Researcher: The target is a DUF5753 domain-containing protein from Streptomyces, possibly just one domain of it: MAAENGAGTPGSVIREWQSVLAEPSGVIDPALARAAHANPRLSSLFPLISHGSLQFSRCTRPPWSRDVPSLFRRHDGRFSVIRLLETGESGHRYVGVADTAPEAVALLSAALPEDWGPAIEGAADEL

The starting binder is a nanobody: EVQLQASGGGFVQPGGSLRLSCAASGYTSDVLLIGWFRQAPGKEREFVSAIMLIDPGITYYADSVKGRFTISRDNSKNTVYLQMNSLRAEDTATYYCAPSKRLPGSDRPSAYGYWGQGTQVTVSS

The two are predicted to dock like this:
């Protein structure tokens, strides 16, 4: 039974974060992974690693929700926050650039609707 | 559909350098990445490098080319470049560039749209 009452973080999210944090530094920037995990809103979302980027889903199985901005480490050492989904309005894709991982995480967290809670067990169509 | 034209190939000795260009007439707003792939005779097309159009500071490289190849973009010319240094015989291939609208799986040829004509790179002594 899913732990839905009181909006606790599902065990599958917690386990996936343990996996992300254990990855070698060549797979994901450890400062980025740790900063994102330390943020209460992001640590309650399901993390995905893709080509050195850190992405997030509001559900724990594919198809993933694709409505959370992603975190990227740039070759210059800074961090970008980008929405990968195309919108009808072009101004929504680029959230910003930050000098540090914690600042990039703060930009992402601030861009999330206030009423989004922890990821749900399931797929995007169950949201 | 965006068509990309790869150019700049040629013959070069091991240890030499070449710069490939990928020119487009324009990108649609939904193109996320421009990627370089290569295909040697009898082999599957393999990922080489990619650059994110909205943020050219975000680049990707196959392990086999890291430190030797550099991808970049000239915003004023709608051109993506692949600078290839310290070339080896195993870099011999036809090189292609292609657009992609997605990041997950962007190291796979299936993530990319129309493929233009490739440009031949031959590294031999």

How does it sit?

Modeller: All structures and binding effects here are predicted, and none is measured. Numbering is sequential along each chain, with no antibody scheme. In the binder's CDR2, Met52 and Ile58 rest on target Phe72, and Ile54 lies against target Ile82, Arg93 and Tyr94. Binder Asp55 forms a salt bridge with target Arg74, hydrogen-bonds to Ser80 and touches Tyr94, while binder Gly57 pairs backbones with target His75. Framework Tyr60 and CDR3 residues Leu103, Ser106 and Asp107 surround target His51.

Researcher: Does Asp55→Tyr/Gly105→Asn in the binder favour or disfavour binding?

Modeller: It disfavours predicted binding, and the mutant has no reliable placement. Tyrosine cannot reproduce Asp55's salt bridge to target Arg74, whereas Gly105 only grazed target His51. That makes position 55 the likelier cause, though both changed together.

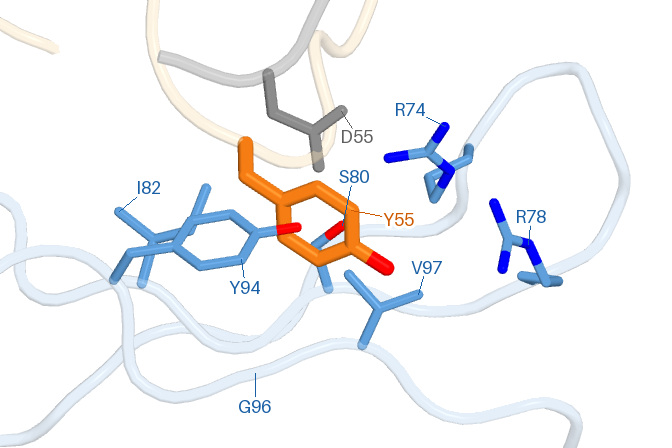
Asp55→Tyr laid onto the parent's pose near target Arg74, Ser80 and Tyr94, with the old side chain gray, the new one orange and target residues blue. The close-ups each come from a single predicted structure, whose polar contacts are dashed; the discussion ignores those that don't recur across predictions.

Researcher: Is Ser106→Arg enhancing, neutral or detrimental for affinity?

Modeller: Neutral, by prediction. Ser106's hydrogen bonds to target His51 disappear, as does the one from binder Leu103's backbone, and the arginine merely brushes target Glu16 and Ile49. Those bonds seem dispensable. The parent sequence stays as it is.

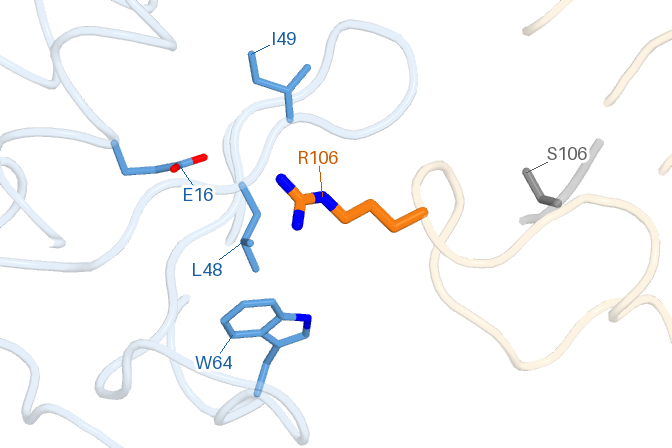
Ser106→Arg near target Glu16 and Ile49, with the old binder laid onto the new pose.

Researcher: Would Gly57→Gln leave binding unaffected?

Modeller: No, binding is expected to rise. Glutamine keeps the backbone pairing with target His75, lies against Arg74 and Asp76, and hydrogen-bonds to Asp76's backbone. Reaching surface that glycine left uncovered apparently outweighs losing binder Leu103's backbone bond to target His51. This mutant becomes the parent sequence.

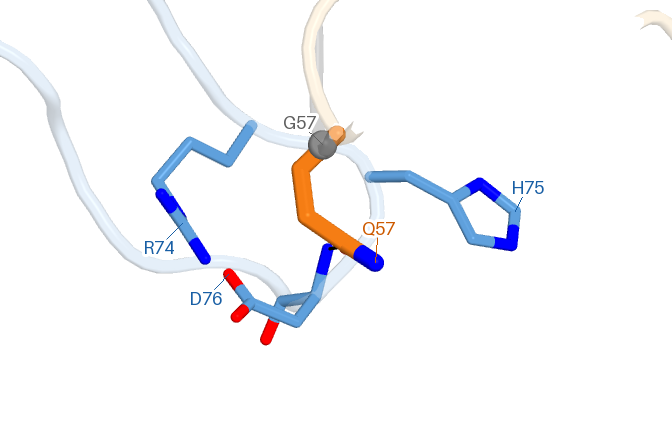
Gly57→Gln beside target Arg74, His75 and Asp76.

Researcher: Would Ser106→Ile be worth keeping?

Modeller: Yes, modelled binding improves, so it joins the parent sequence. A hydrogen bond to target His51 gives way to nonpolar contact, although binder Asp107 eases off that residue. The histidine ring may be better served by a hydrophobic neighbour than by a small hydroxyl.

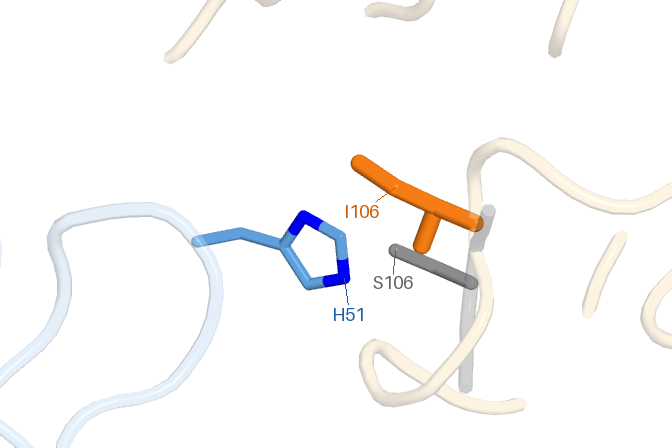
Ile replacing Ser106 next to target His51.

Researcher: Tighter or looser after Ile54→Trp?

Modeller: Looser, in the prediction. Isoleucine nestled against target Ile82, Arg93 and Tyr94, but tryptophan holds only Arg93. Its rigid rings are probably too bulky to settle into the same spot.

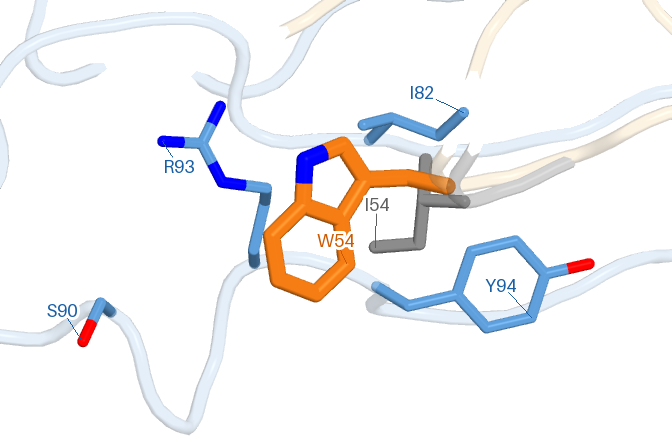
Ile54→Trp with target Ile82, Arg93 and Tyr94.

Researcher: How does Asp30→Asn/Ile54→Ser bear on binding?

Modeller: It disfavours computed binding. In CDR1, Asp30 skimmed target Arg93, and asparagine finds no lasting partner. Serine at 54 scarcely reaches target Ile82 and Tyr94. Lost hydrophobic contact is a plausible cause, but removing a negative charge near Arg93 could also contribute.

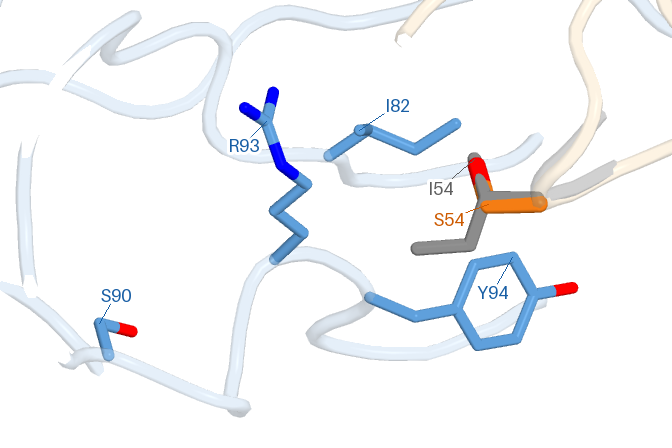
Ile54→Ser with target Ile82, Arg93 and Tyr94.

Researcher: How would you classify Ile54→Val?

Modeller: As neutral for predicted affinity. Valine is a carbon shorter, yet still branched and nonpolar, and it retains contact with target Ile82, Arg93 and Tyr94. The parent sequence keeps isoleucine.

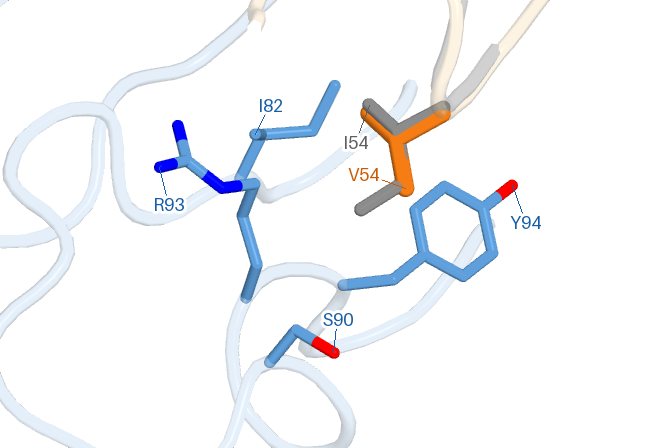
Ile54→Val among target Ile82, Arg93 and Tyr94.

Researcher: Is it true that Leu103→Pro/Asp107→Arg leaves binding unaffected?

Modeller: No, predicted binding drops sharply. Leu103 spanned target His51, Phe72 and Leu84, while proline reaches only Leu84 and may also constrain CDR3. Arg107 gains packing and a backbone hydrogen bond with target His51, which Asp107 hardly met. I suspect the missing leucine, though the mutations aren't separated.

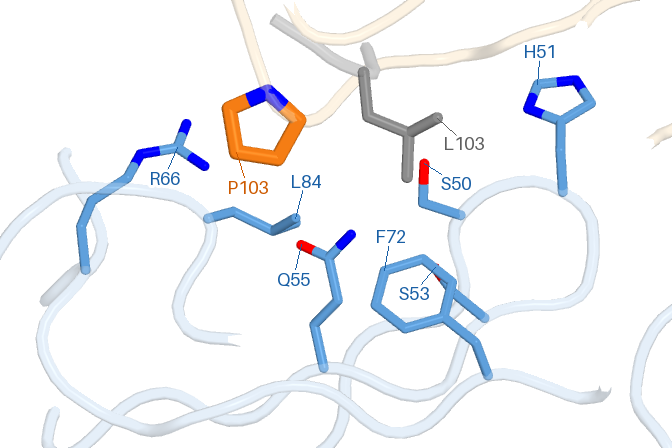
Leu103→Pro facing target His51, Phe72 and Leu84.

Researcher: If Ser29→Thr/Leu103→Lys were adopted, would it be worth keeping?

Modeller: No, expected binding declines steeply, and the binder shifts position. Lysine gives up leucine's contacts and sits near target Arg66, another positive charge. Thr29 loses serine's faint contacts with target Gly88, Ser90 and Arg93, while binder Tyr60 gains a hydrogen bond to target His51's backbone. Putting a charge in place of a hydrophobic anchor is the likelier problem.

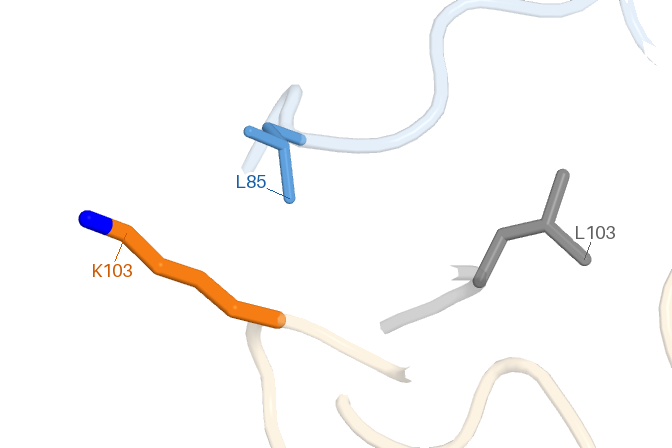
Leu103→Lys near target Leu85, with the old binder laid onto the new pose.

Researcher: Does Thr59→Lys/Pro104→Ala make binding tighter or looser?

Modeller: Tighter, as modelled, and both mutations enter the parent sequence. Thr59 had no consistent partner, but the longer lysine lies against target His75. Ala104, like the proline, only grazes target Ser50 and His51. Binder Leu32 also gains contact with target His92. Lysine's reach or a more flexible CDR3 could be responsible, and neither mutation can be credited alone.

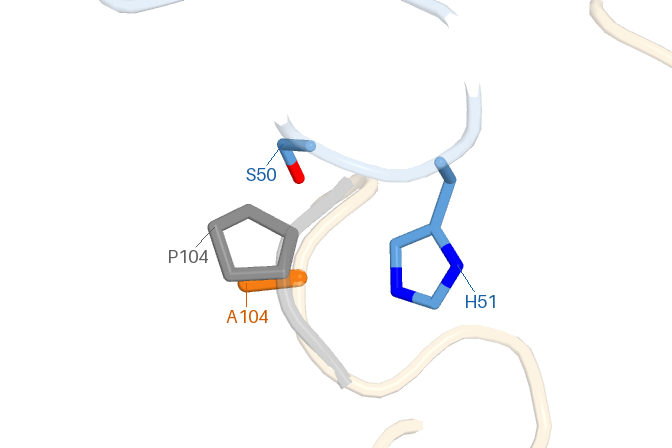
Pro104→Ala beside target Ser50 and His51.

Researcher: Does Ser29→Thr by itself favour or disfavour binding?

Modeller: Neither, according to the prediction, so serine stays. In this parent it hydrogen-bonds to target Glu89's backbone, whereas threonine just brushes Ser90, Gly91 and His92. That bond seems to matter little, which also points to Lys103 as the trouble in the earlier pair.

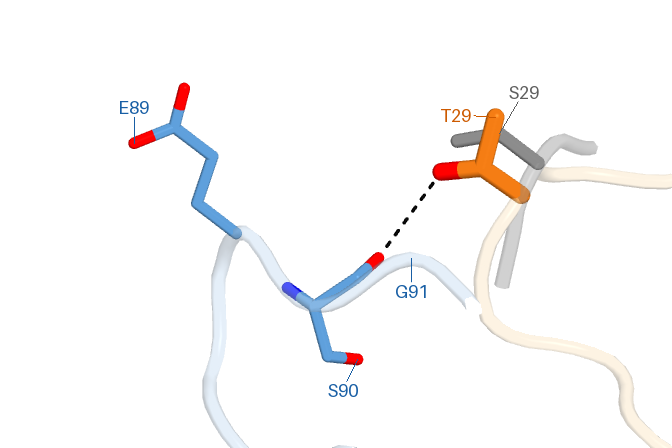
Ser29→Thr by target Glu89, Ser90 and Gly91.

Researcher: Is Ile58→Thr enhancing, neutral or detrimental?

Modeller: Strongly detrimental to predicted affinity, with no dependable binding position left. Ile58 rested on target Phe72. Threonine is also branched, but smaller and polar, so the aromatic ring probably needs a fuller nonpolar partner.

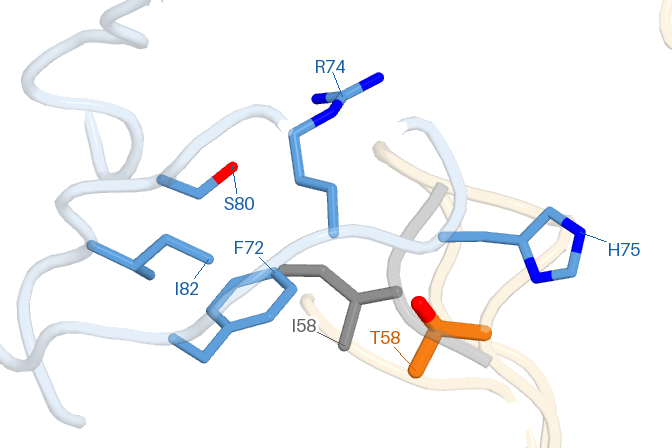
Ile58→Thr near target Phe72, Arg74 and His75.

Researcher: Would binding be unaffected by Asp55→Met?

Modeller: No, computed binding falls a long way, and the mutant cannot be placed with confidence. In this parent, Asp55 pairs with target Arg74 and hydrogen-bonds to both Ser80 and Tyr94. Methionine has neither the charge nor the oxygens for that. Together with the tyrosine mutant, this suggests the carboxylate is central to the interface.

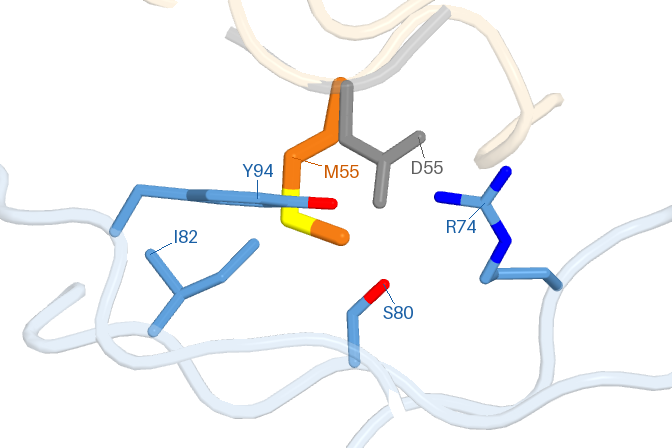
Asp55→Met laid onto the parent's pose near target Arg74, Ser80 and Tyr94.

Researcher: Would Ile54→Val be worth adopting in the current parent sequence?

Modeller: Not especially, since predicted binding barely changes. Isoleucine now leans mainly on target Tyr94, and valine touches both Tyr94 and Ile82. Binder Leu32 meanwhile trades target His92 for Arg93. The two side chains again look interchangeable, and isoleucine remains.

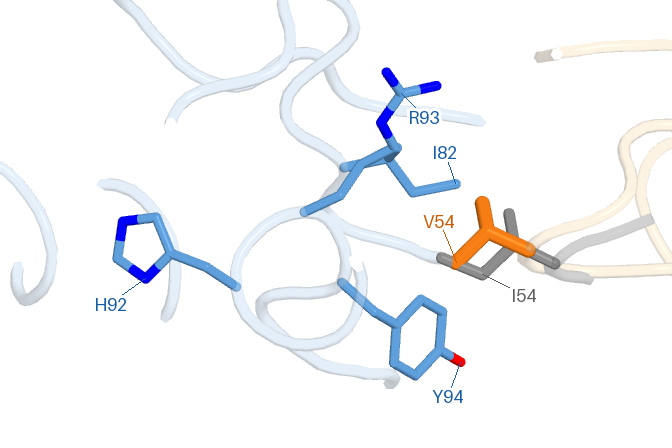
Ile54→Val with target Ile82, His92, Arg93 and Tyr94.

Researcher: Tighter or looser with Gln57→Glu?

Modeller: Neither, really, in the model. Glutamate preserves glutamine's packing against target Arg74 and Asp76 and its hydrogen bonds to the His75 and Asp76 backbones. Its charge lies close to the like charge of Asp76, perhaps offset by neighbouring Arg74. Shape seems to count for more than charge here, and glutamine stays.

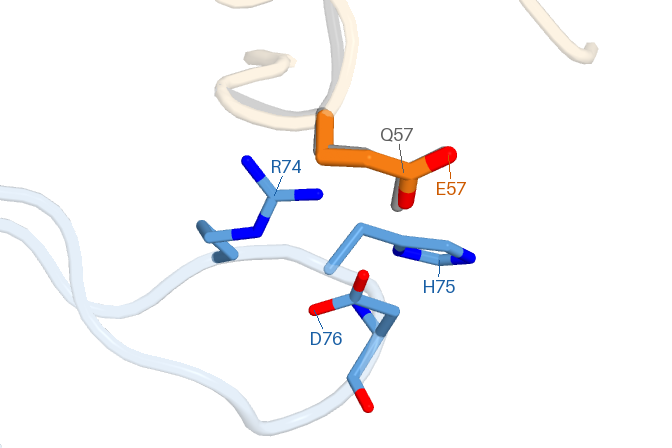
Gln57→Glu alongside target Arg74, His75 and Asp76.

Researcher: Does Met52→Pro favour or disfavour binding?

Modeller: It heavily disfavours predicted binding, and no trustworthy pose emerges. Met52 lay against target Phe72. Proline has less reach and lacks a backbone amide hydrogen, so it may both forfeit that contact and distort the base of CDR2.

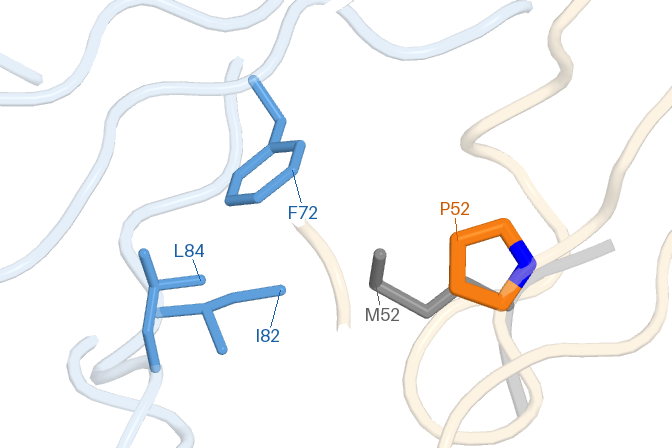
Met52→Pro near target Phe72, Ile82 and Leu84.

Researcher: Which design comes out best overall?

Modeller: The one carrying Gly57→Gln/Thr59→Lys/Pro104→Ala/Ser106→Ile. It is predicted to bind far better than the start, with a confidently modelled interface. Its sequence is: EVQLQASGGGFVQPGGSLRLSCAASGYTSDVLLIGWFRQAPGKEREFVSAIMLIDPQIKYYADSVKGRFTISRDNSKNTVYLQMNSLRAEDTATYYCAPSKRLAGIDRPSAYGYWGQGTQVTVSS

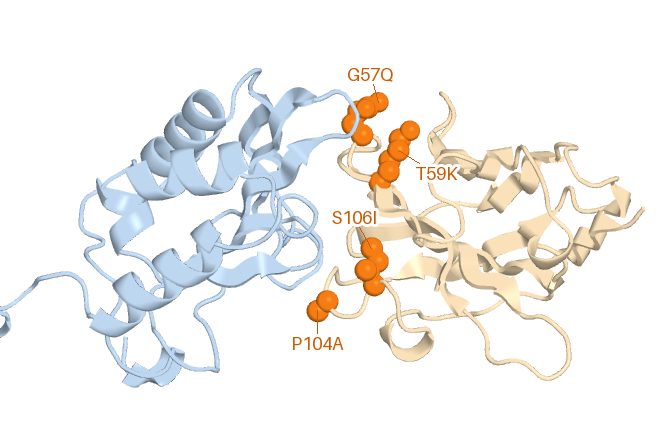
The whole final complex, with the target pale blue, the binder pale orange and side chains that differ from the start as orange spheres.

Researcher: What does this target want from a binder?

Modeller: The predictions favour hydrophobic cover over target Phe72, supplied by binder Met52, Ile58 and Leu103, with the leucine also reaching target Ser50, His51 and Leu84. Beside that, they favour aspartate at binder position 55 to meet target Arg74, Ser80 and Tyr94.

Around this core, binder position 54 suits a compact, branched nonpolar residue such as isoleucine or valine. Position 57 suits glutamine or glutamate along the target's His75–Asp76 loop, and position 106 suits isoleucine against target His51, which binder Tyr60 also touches. Lys59 and Ala104 are supported only as a pair.

The predictions argue against tryptophan at binder position 54, an uncharged replacement at 55, threonine at 58 and proline at 52. Serine at 54 and proline or lysine at 103 also look worth avoiding, though each appears only alongside another mutation.